Designing a minibinder against an Aeromonas Imm50 family immunity protein

The target is an Imm50 family immunity protein from Aeromonas.

Target sequence, possibly one domain of the protein: MWFKNAIGNDKVKFMFDNELILSDMILVDFFIERQADLKLKFICRRLPAKIPKKWVVSNVRSFFLVVTFGDVFESEIIGRKYDFTCSPSIISAKDRSEIIINSGEFRLHCVSKFLTIESITACL

Starting binder sequence: SYTEEDFDNGIIRLKLVKNEKGRLIPELDKDGEPALSLSQALELAKKLPEPIARAIIEKYKNFYQ

The two are predicted to dock like this:
């Protein structure tokens, strides 16, 4: 589970029964905040098997995932072209979290002390 | 990782590191200047998705101010 040591991972437990796969995603927003925080917003187009009842009633087909990599040690962006969709690789360990995004001729790598799941909200 | 071939092909690398004050800044060369110049950062921004481009431009503007 990529979110195992993420702050706010109870959102994944209660909403999705701890099933959330990072595939078929679009990176739609990117912020460098405070002194050393990196916030990413994704559209997730692959729904988990279990979803909130309100989402079923509203025929929700995608959702936003907002995460923050807190107290970043380093981040590297290498690129020429971004192919719009990605399947990020995230690891959350006790004092180290990491994200790698590869999409076409674009690579992003970030290493931080914390990972926070800020929000999970339906695209209406 | 970034390679000599990537450089020869015009692929640009931006690296951000946390300094001794705890602030995320562009990687500096031995002379204390960003390894990627402001002009190079602006050229990289033209090739990236808008949210990433915006964040890079703001980080560089704030560093020089």
């Amino acid at each position: 589970m990529w979110f195992k040591n993420a702050i706010g991972n109870d959102k994944v437990k209660f909403m999705f029964d701890n099933e959330l796969i990072l595939s078929d995603m679009i990176l739609v927003d990117f912020f460098i905040e405070r002194q050393a925080d990196l916030k990413l917003k994704f559209i997730c187009r692959r729904l988990p098997a279990k979803i909130p009842k309100k989402w079923v009633v509203s025929n929700v087909r995608s959702f936003f995932l907002v995460v923050t990599f807190g107290d970043v040690f380093e981040s590297e962006i290498i690129g020429r072209k971004y192919d719009f969709t990605c399947s990020p690789s995230i690891i959350s360990a006790k004092d180290r979290s990491e994200i790698i995004i590869n999409s076409g001729e674009f690579r992003l790598h970030c290493v931080s002390k914390f990972l926070t799941i800020e929000s999970i909200t339906a695209c209406l | 990782s970034y390679t000599e071939e990537d450089f020869d092909n015009g692929i640009i690398r931006l690296k951000l590191v946390k300094n001794e004050k705890g602030r995320l800044i562009p990687e500096l060369d031995k002379d204390g200047e960003p390894a990627l110049s402001l002009s190079q950062a602006l050229e990289l921004a033209k090739k990236l998705p808008e949210p990433i481009a915006r964040a890079i431009i703001e980080k560089y503007k704030n560093f020089y101010q």

No experiment stands behind the structures or binding outcomes described here; all are computed predictions.

Swap in L14Y and G22A, and the binder is predicted to bind more weakly than the starting design, which remains the running best. Binder L14, in the first strand, makes a backbone hydrogen bond with target I77, while binder G22, in the second strand, grazes target Q35 and A36. The mutant cannot be placed reliably on the target, and this design cannot separate the effects of its two larger side chains.

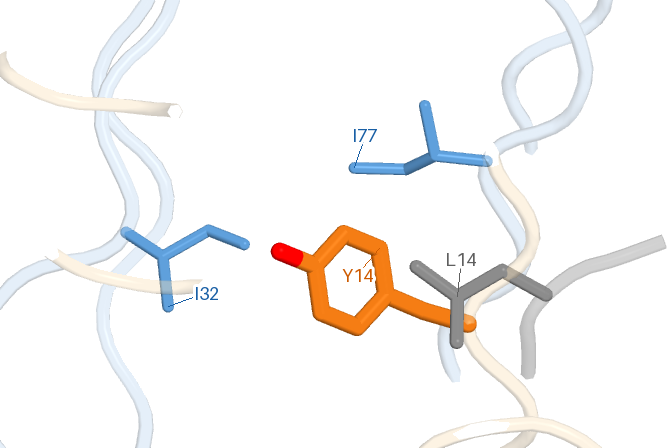
L14Y beside target I32 and I77, with the old side chain in gray, the new one in orange and target residues in blue. The close-ups each come from a single predicted structure, whose polar contacts are dashed; some don't hold up in repeat predictions, and the text doesn't count them.

K18I is predicted to be unfavorable for binding. Binder K18, in the first strand, forms a salt bridge with target D71 and a backbone hydrogen bond with target F73. No dependable complex emerges for the mutant, but isoleucine has no charge to offer D71, which may explain the setback.

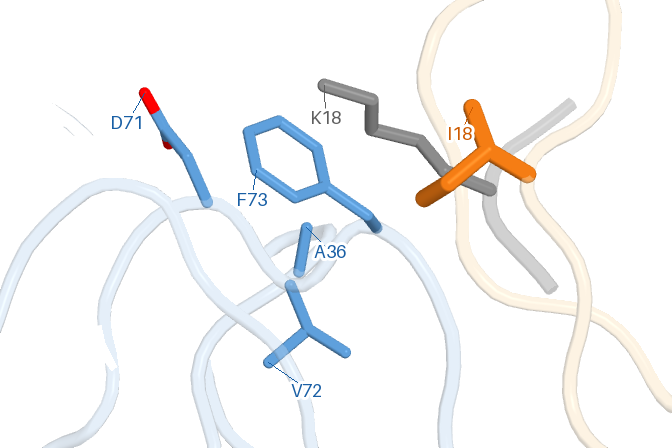
K18I with target A36, D71, V72 and F73.

In the presence of P51W, modelled binding appears diminished. Binder P51, in the third helix, rests against target D29. With tryptophan there, the binder's position becomes uncertain; perhaps the large ring fits poorly where compact proline sat.

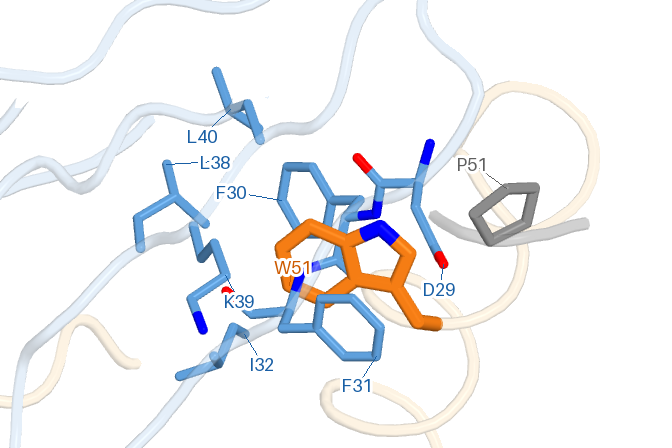
P51W laid onto the earlier design's pose, near target D29, F30, F31 and I32.

Put in P51K instead, and the result is a weaker predicted binder. Lysine could in principle pair with target D29, yet no reliable arrangement is found. Since both an aromatic and a charged replacement fare worse, proline's small size or rigid backbone may be what matters.

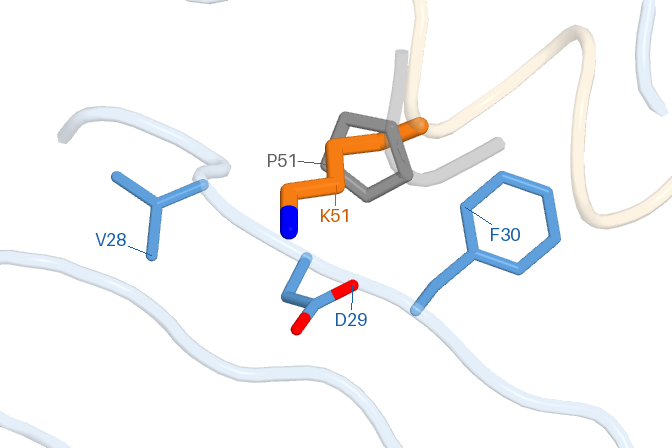
P51K with target V28, D29 and F30.

R23H with L24Y is computed to be unfavorable. In the binder's second strand, R23 only brushes target Q35, whereas L24 hydrogen-bonds to the Q35 backbone and nestles against target A36 and V72. Tyrosine may be too bulky or polar for that patch, though the mutant's contacts are unresolved and R23H could contribute.

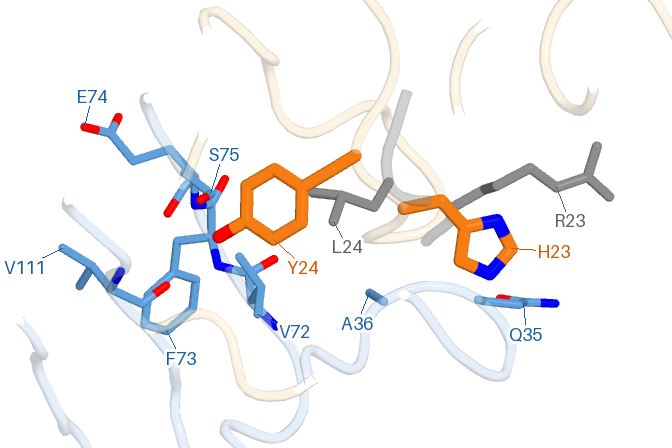
R23H and L24Y laid onto the earlier design's pose, near target Q35, A36 and V72.

With G22A alone, predicted binding appears reduced. The faint contacts of binder G22 with target Q35 and A36 do not explain why the mutant lacks a well-defined binding position. Glycine may allow a backbone shape that alanine resists. This mutation could also account for the earlier loss alongside L14Y.

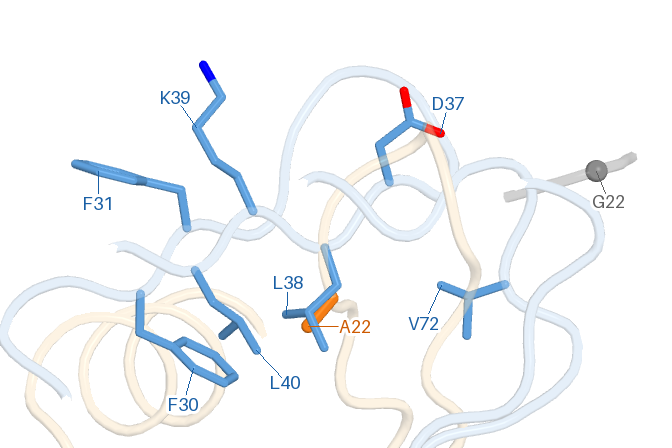
G22A laid onto the earlier design's pose, with target residues including D37, L38 and V72.

Swap in A55L and the binder ends up stronger in prediction, so this design becomes the running best. Binder A55, in the third helix, touches target F30 and I32. The leucine lies against I32, which binder L24 now reaches too. A larger nonpolar side chain plausibly covers this hydrophobic surface better. The gain comes despite losses elsewhere: binder K15 gives up its salt bridge to target E74, binder K18 its backbone bond to target F73, and binder L48 its contact with target F106.

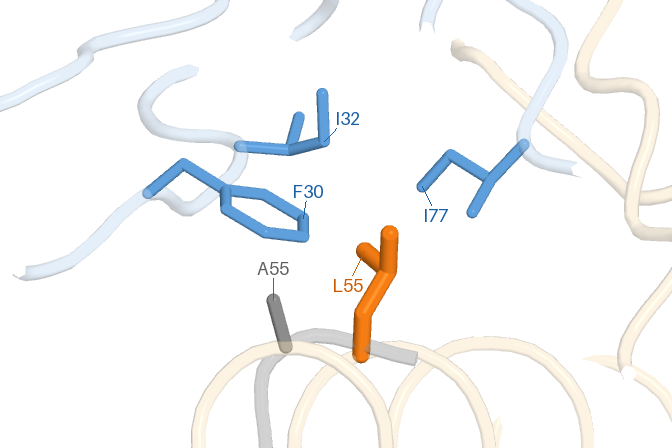
A55L with target F30, I32 and I77.

R13E with L14K is predicted to be strongly unfavorable. In the running best, binder R13 leans on target I78, and binder L14 pairs with the backbone of target I77. The mutant has no trustworthy placement. Reversing one charge and introducing another beside these nonpolar residues may disrupt the strand pairing, with either mutation potentially responsible.

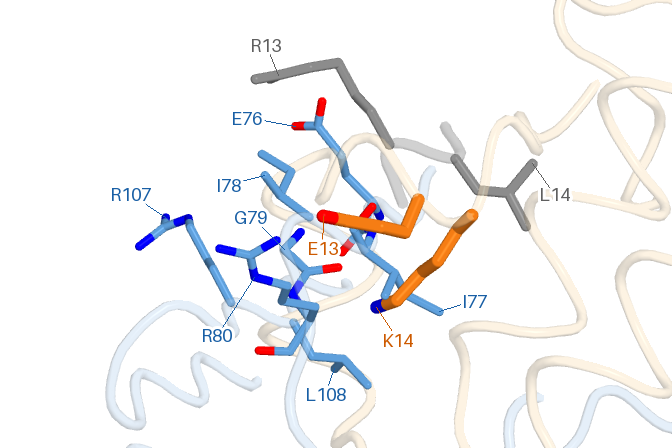
R13E and L14K laid onto the earlier design's pose, near target E76, I77 and I78.

In the presence of I11D and L14Y, computed binding appears greatly diminished. Binder I11 is a loop residue lying against target G79, and aspartate puts a charge at that contact, while tyrosine adds bulk opposite target I77. The new contacts cannot be read with confidence. L14Y again appears in a poorer design, but with a partner mutation, so its own effect is unproven.

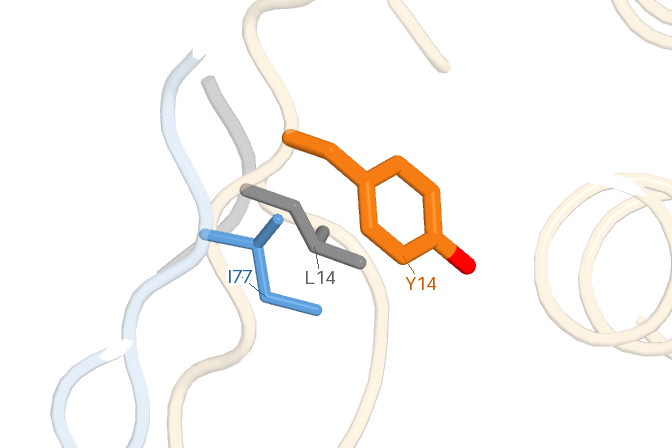
L14Y beside target I77.

Introduce K18M and K21Q, and the binder is expected to be far weaker. Binder K18 now touches target A36 as well as pairing with D71, while binder K21, in a loop, only skims target Q35. No convincing complex is found. Methionine, like the isoleucine tried earlier, removes the charge at position 18, which supports a role for the salt bridge without clearing K21Q.

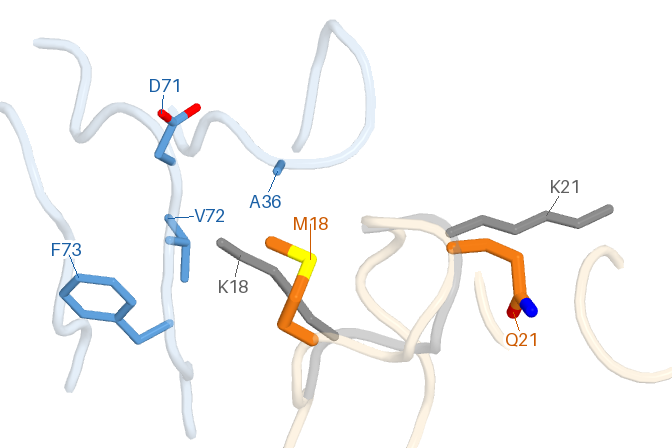
K18M and K21Q with target A36, D71, V72 and F73.

For I12K with R13V, the prediction is unfavorable. Binder I12, in the loop before the first strand, sits against target I78 and G79 and hydrogen-bonds to the G79 backbone. The new K12 scarcely reaches target E76 and I78. Instead, binder V13 takes over the contacts with I78 and G79 and bonds to the backbone of target I77, while binder I11 loses G79. The segment seems to slip along the target. Binder K18 regains its bond to target F73 and binder I52 meets target I77, but these do not compensate.

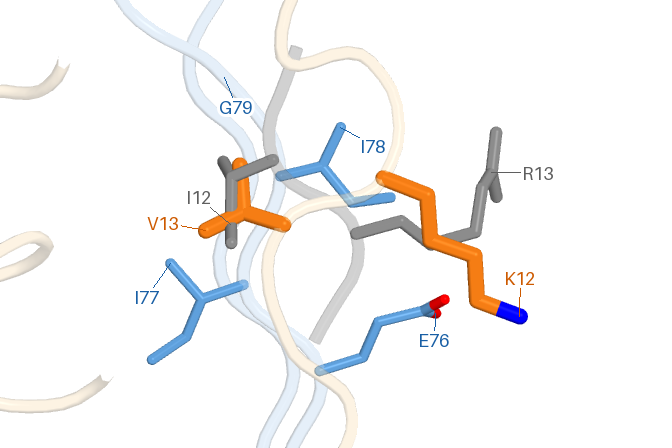
I12K and R13V, with the old binder laid onto the new pose, beside target E76, I77, I78 and G79.

With I12V present, modelled binding appears enhanced, and the mutation joins A55L in the running best. Valine keeps the contacts with target I78 and G79, including the backbone hydrogen bond, while binder N9 loses its hydrogen bond to target R80. The contacts do not explain the gain, though a smaller branched, nonpolar side chain may settle more easily here.

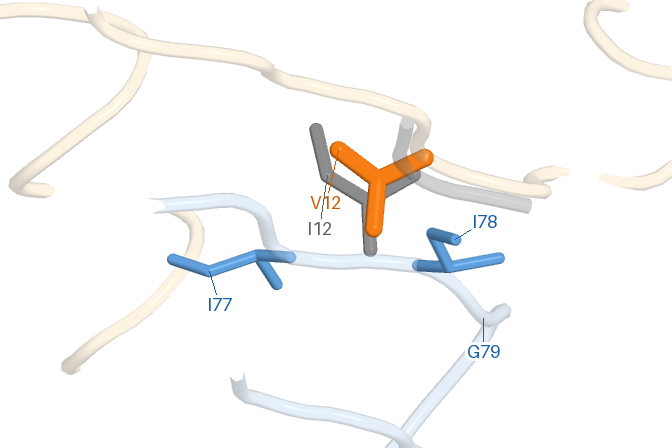
I12V with target I77, I78 and G79.

Swap in L16G and the predicted binding ends up much weaker. Binder L16, in the first strand, presses against target I32 and shares a backbone hydrogen bond with target S75. Glycine could still make that bond, but it offers no side chain and tends to destabilize strands. Either effect might be why the mutant cannot be positioned reliably.

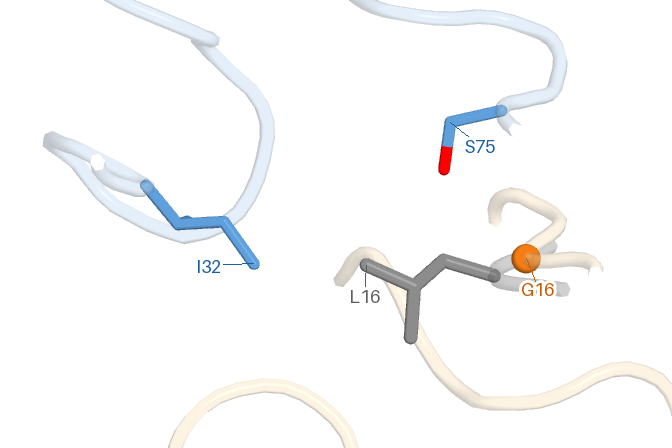
L16G with target I32 and S75.

E58Q has essentially no effect on predicted binding and is not kept. At this position in the binder's third helix, glutamate and glutamine both make only glancing contact with target I32, so the charge seems to matter little in this design. Binder L48 loses a contact with target R80 at no evident cost.

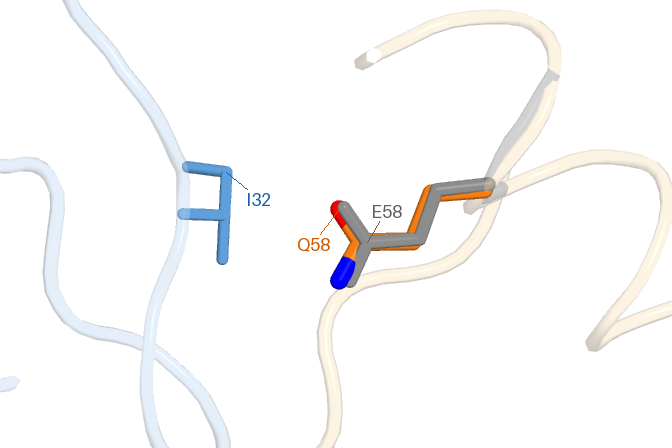
E58Q beside target I32.

In the presence of D6E and K59A, computed binding appears enhanced, and both enter the running best. Binder position 6, in the first helix, has no lasting target contact before or after. In the third helix, K59 lies against target I32, which alanine hardly reaches. Binder L55 gains contacts with target F30 and F31, binder L16 shifts its packing from target I32 to S75, and binder R13 loses a salt bridge with target E76. Trimming the lysine may let the helix seat better, but D6E could also contribute.

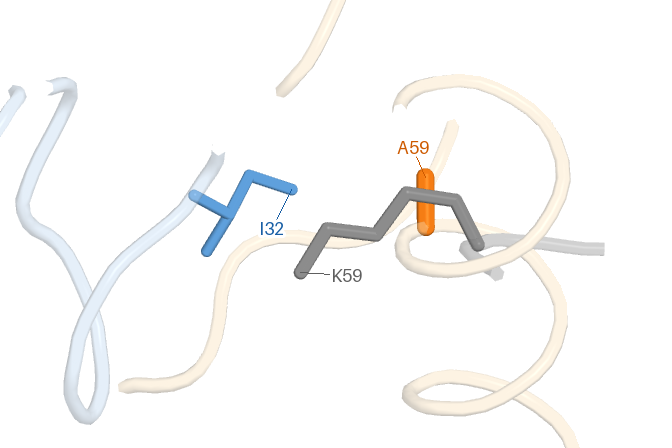
K59A beside target I32.

Bring in L16R and K18F, and the design is a far weaker binder by prediction. Binder L16 both touches and hydrogen-bonds to target S75, while binder K18 engages target A36 and D71. The mutant's placement is uncertain. Losing a nonpolar strand residue and the salt bridge together is a plausible cause, consistent with the earlier replacements at both positions.

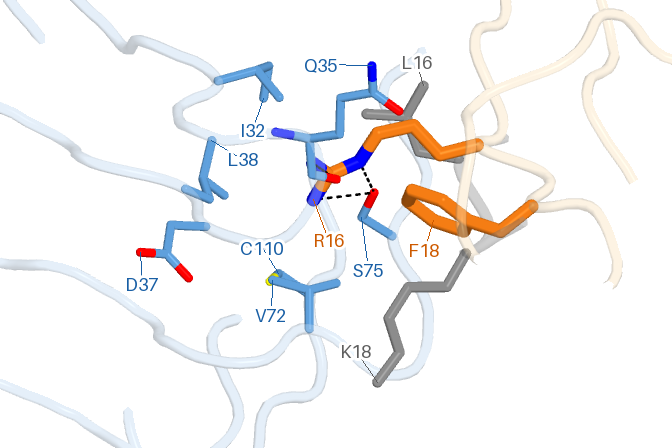
L16R and K18F with target residues including I32, V72 and S75.

L42K with E58Q is predicted to be favorable, and both are kept. Binder position 42, in the second helix, makes no persistent target contact with either side chain. Binder E58 by now rests on target I32; glutamine keeps that contact and adds a hydrogen bond to the I32 backbone, while binder P51 regains target D29. An amide can donate a hydrogen bond where a carboxylate cannot. Yet E58Q alone was neutral earlier, so the gain may reflect its changed surroundings, L42K, or both.

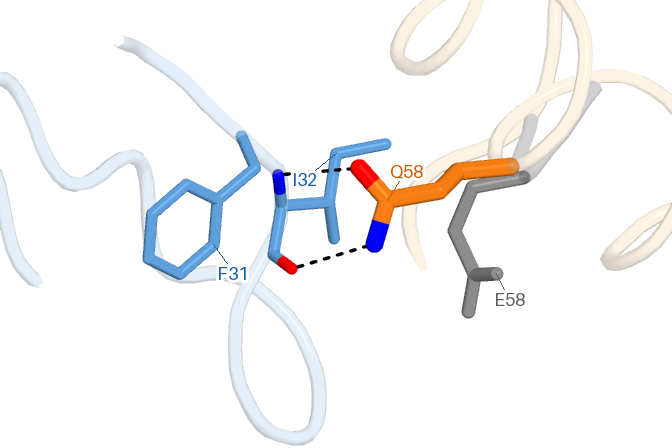
E58Q with target F31 and I32.

This design is the overall best. It carries D6E, I12V, L42K, A55L, E58Q and K59A, has a confidently modelled interface, and is predicted to bind far better than the start.

Final binder sequence: SYTEEEFDNGIVRLKLVKNEKGRLIPELDKDGEPALSLSQAKELAKKLPEPIARLIIQAYKNFYQ

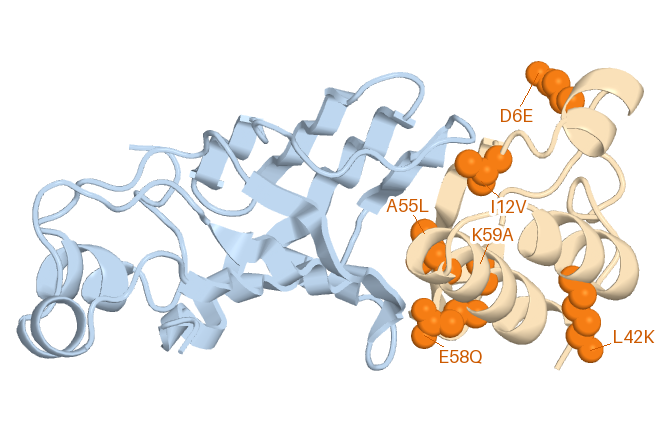
The whole final complex, with the target in pale blue, the binder in pale orange and side chains that differ from the start as orange spheres.

The predictions favor a binder that pairs its backbone with the target's: binder V12, L14 and L16 with target G79, I77 and S75, and binder L24 with target Q35. They prefer a small branched nonpolar residue at 12, next to I11, and the best design retains leucines at 14, 16 and 24. At 18 they favor lysine, whose positive charge meets target D71.

They also favor a helix lying across target D29 to I32. On the binder, this means compact proline at 51, isoleucine at 52 against target F106, and arginine at 54 paired with target D29, although 52 and 54 were never varied. Leucine at 55 covers the hydrophobic target residues F30, F31, I32 and I77. Glutamine at 58 and alanine at 59 suit this arrangement, though each improves the prediction only in a paired design.

The predictions argue against tryptophan or lysine at binder position 51, glycine at 16, losing the charge at 18, and enlarging G22 even to alanine. On the less direct evidence of paired mutations, they also discourage new or reversed charges at 11 to 14 and at 16, and tyrosine at 14 or 24.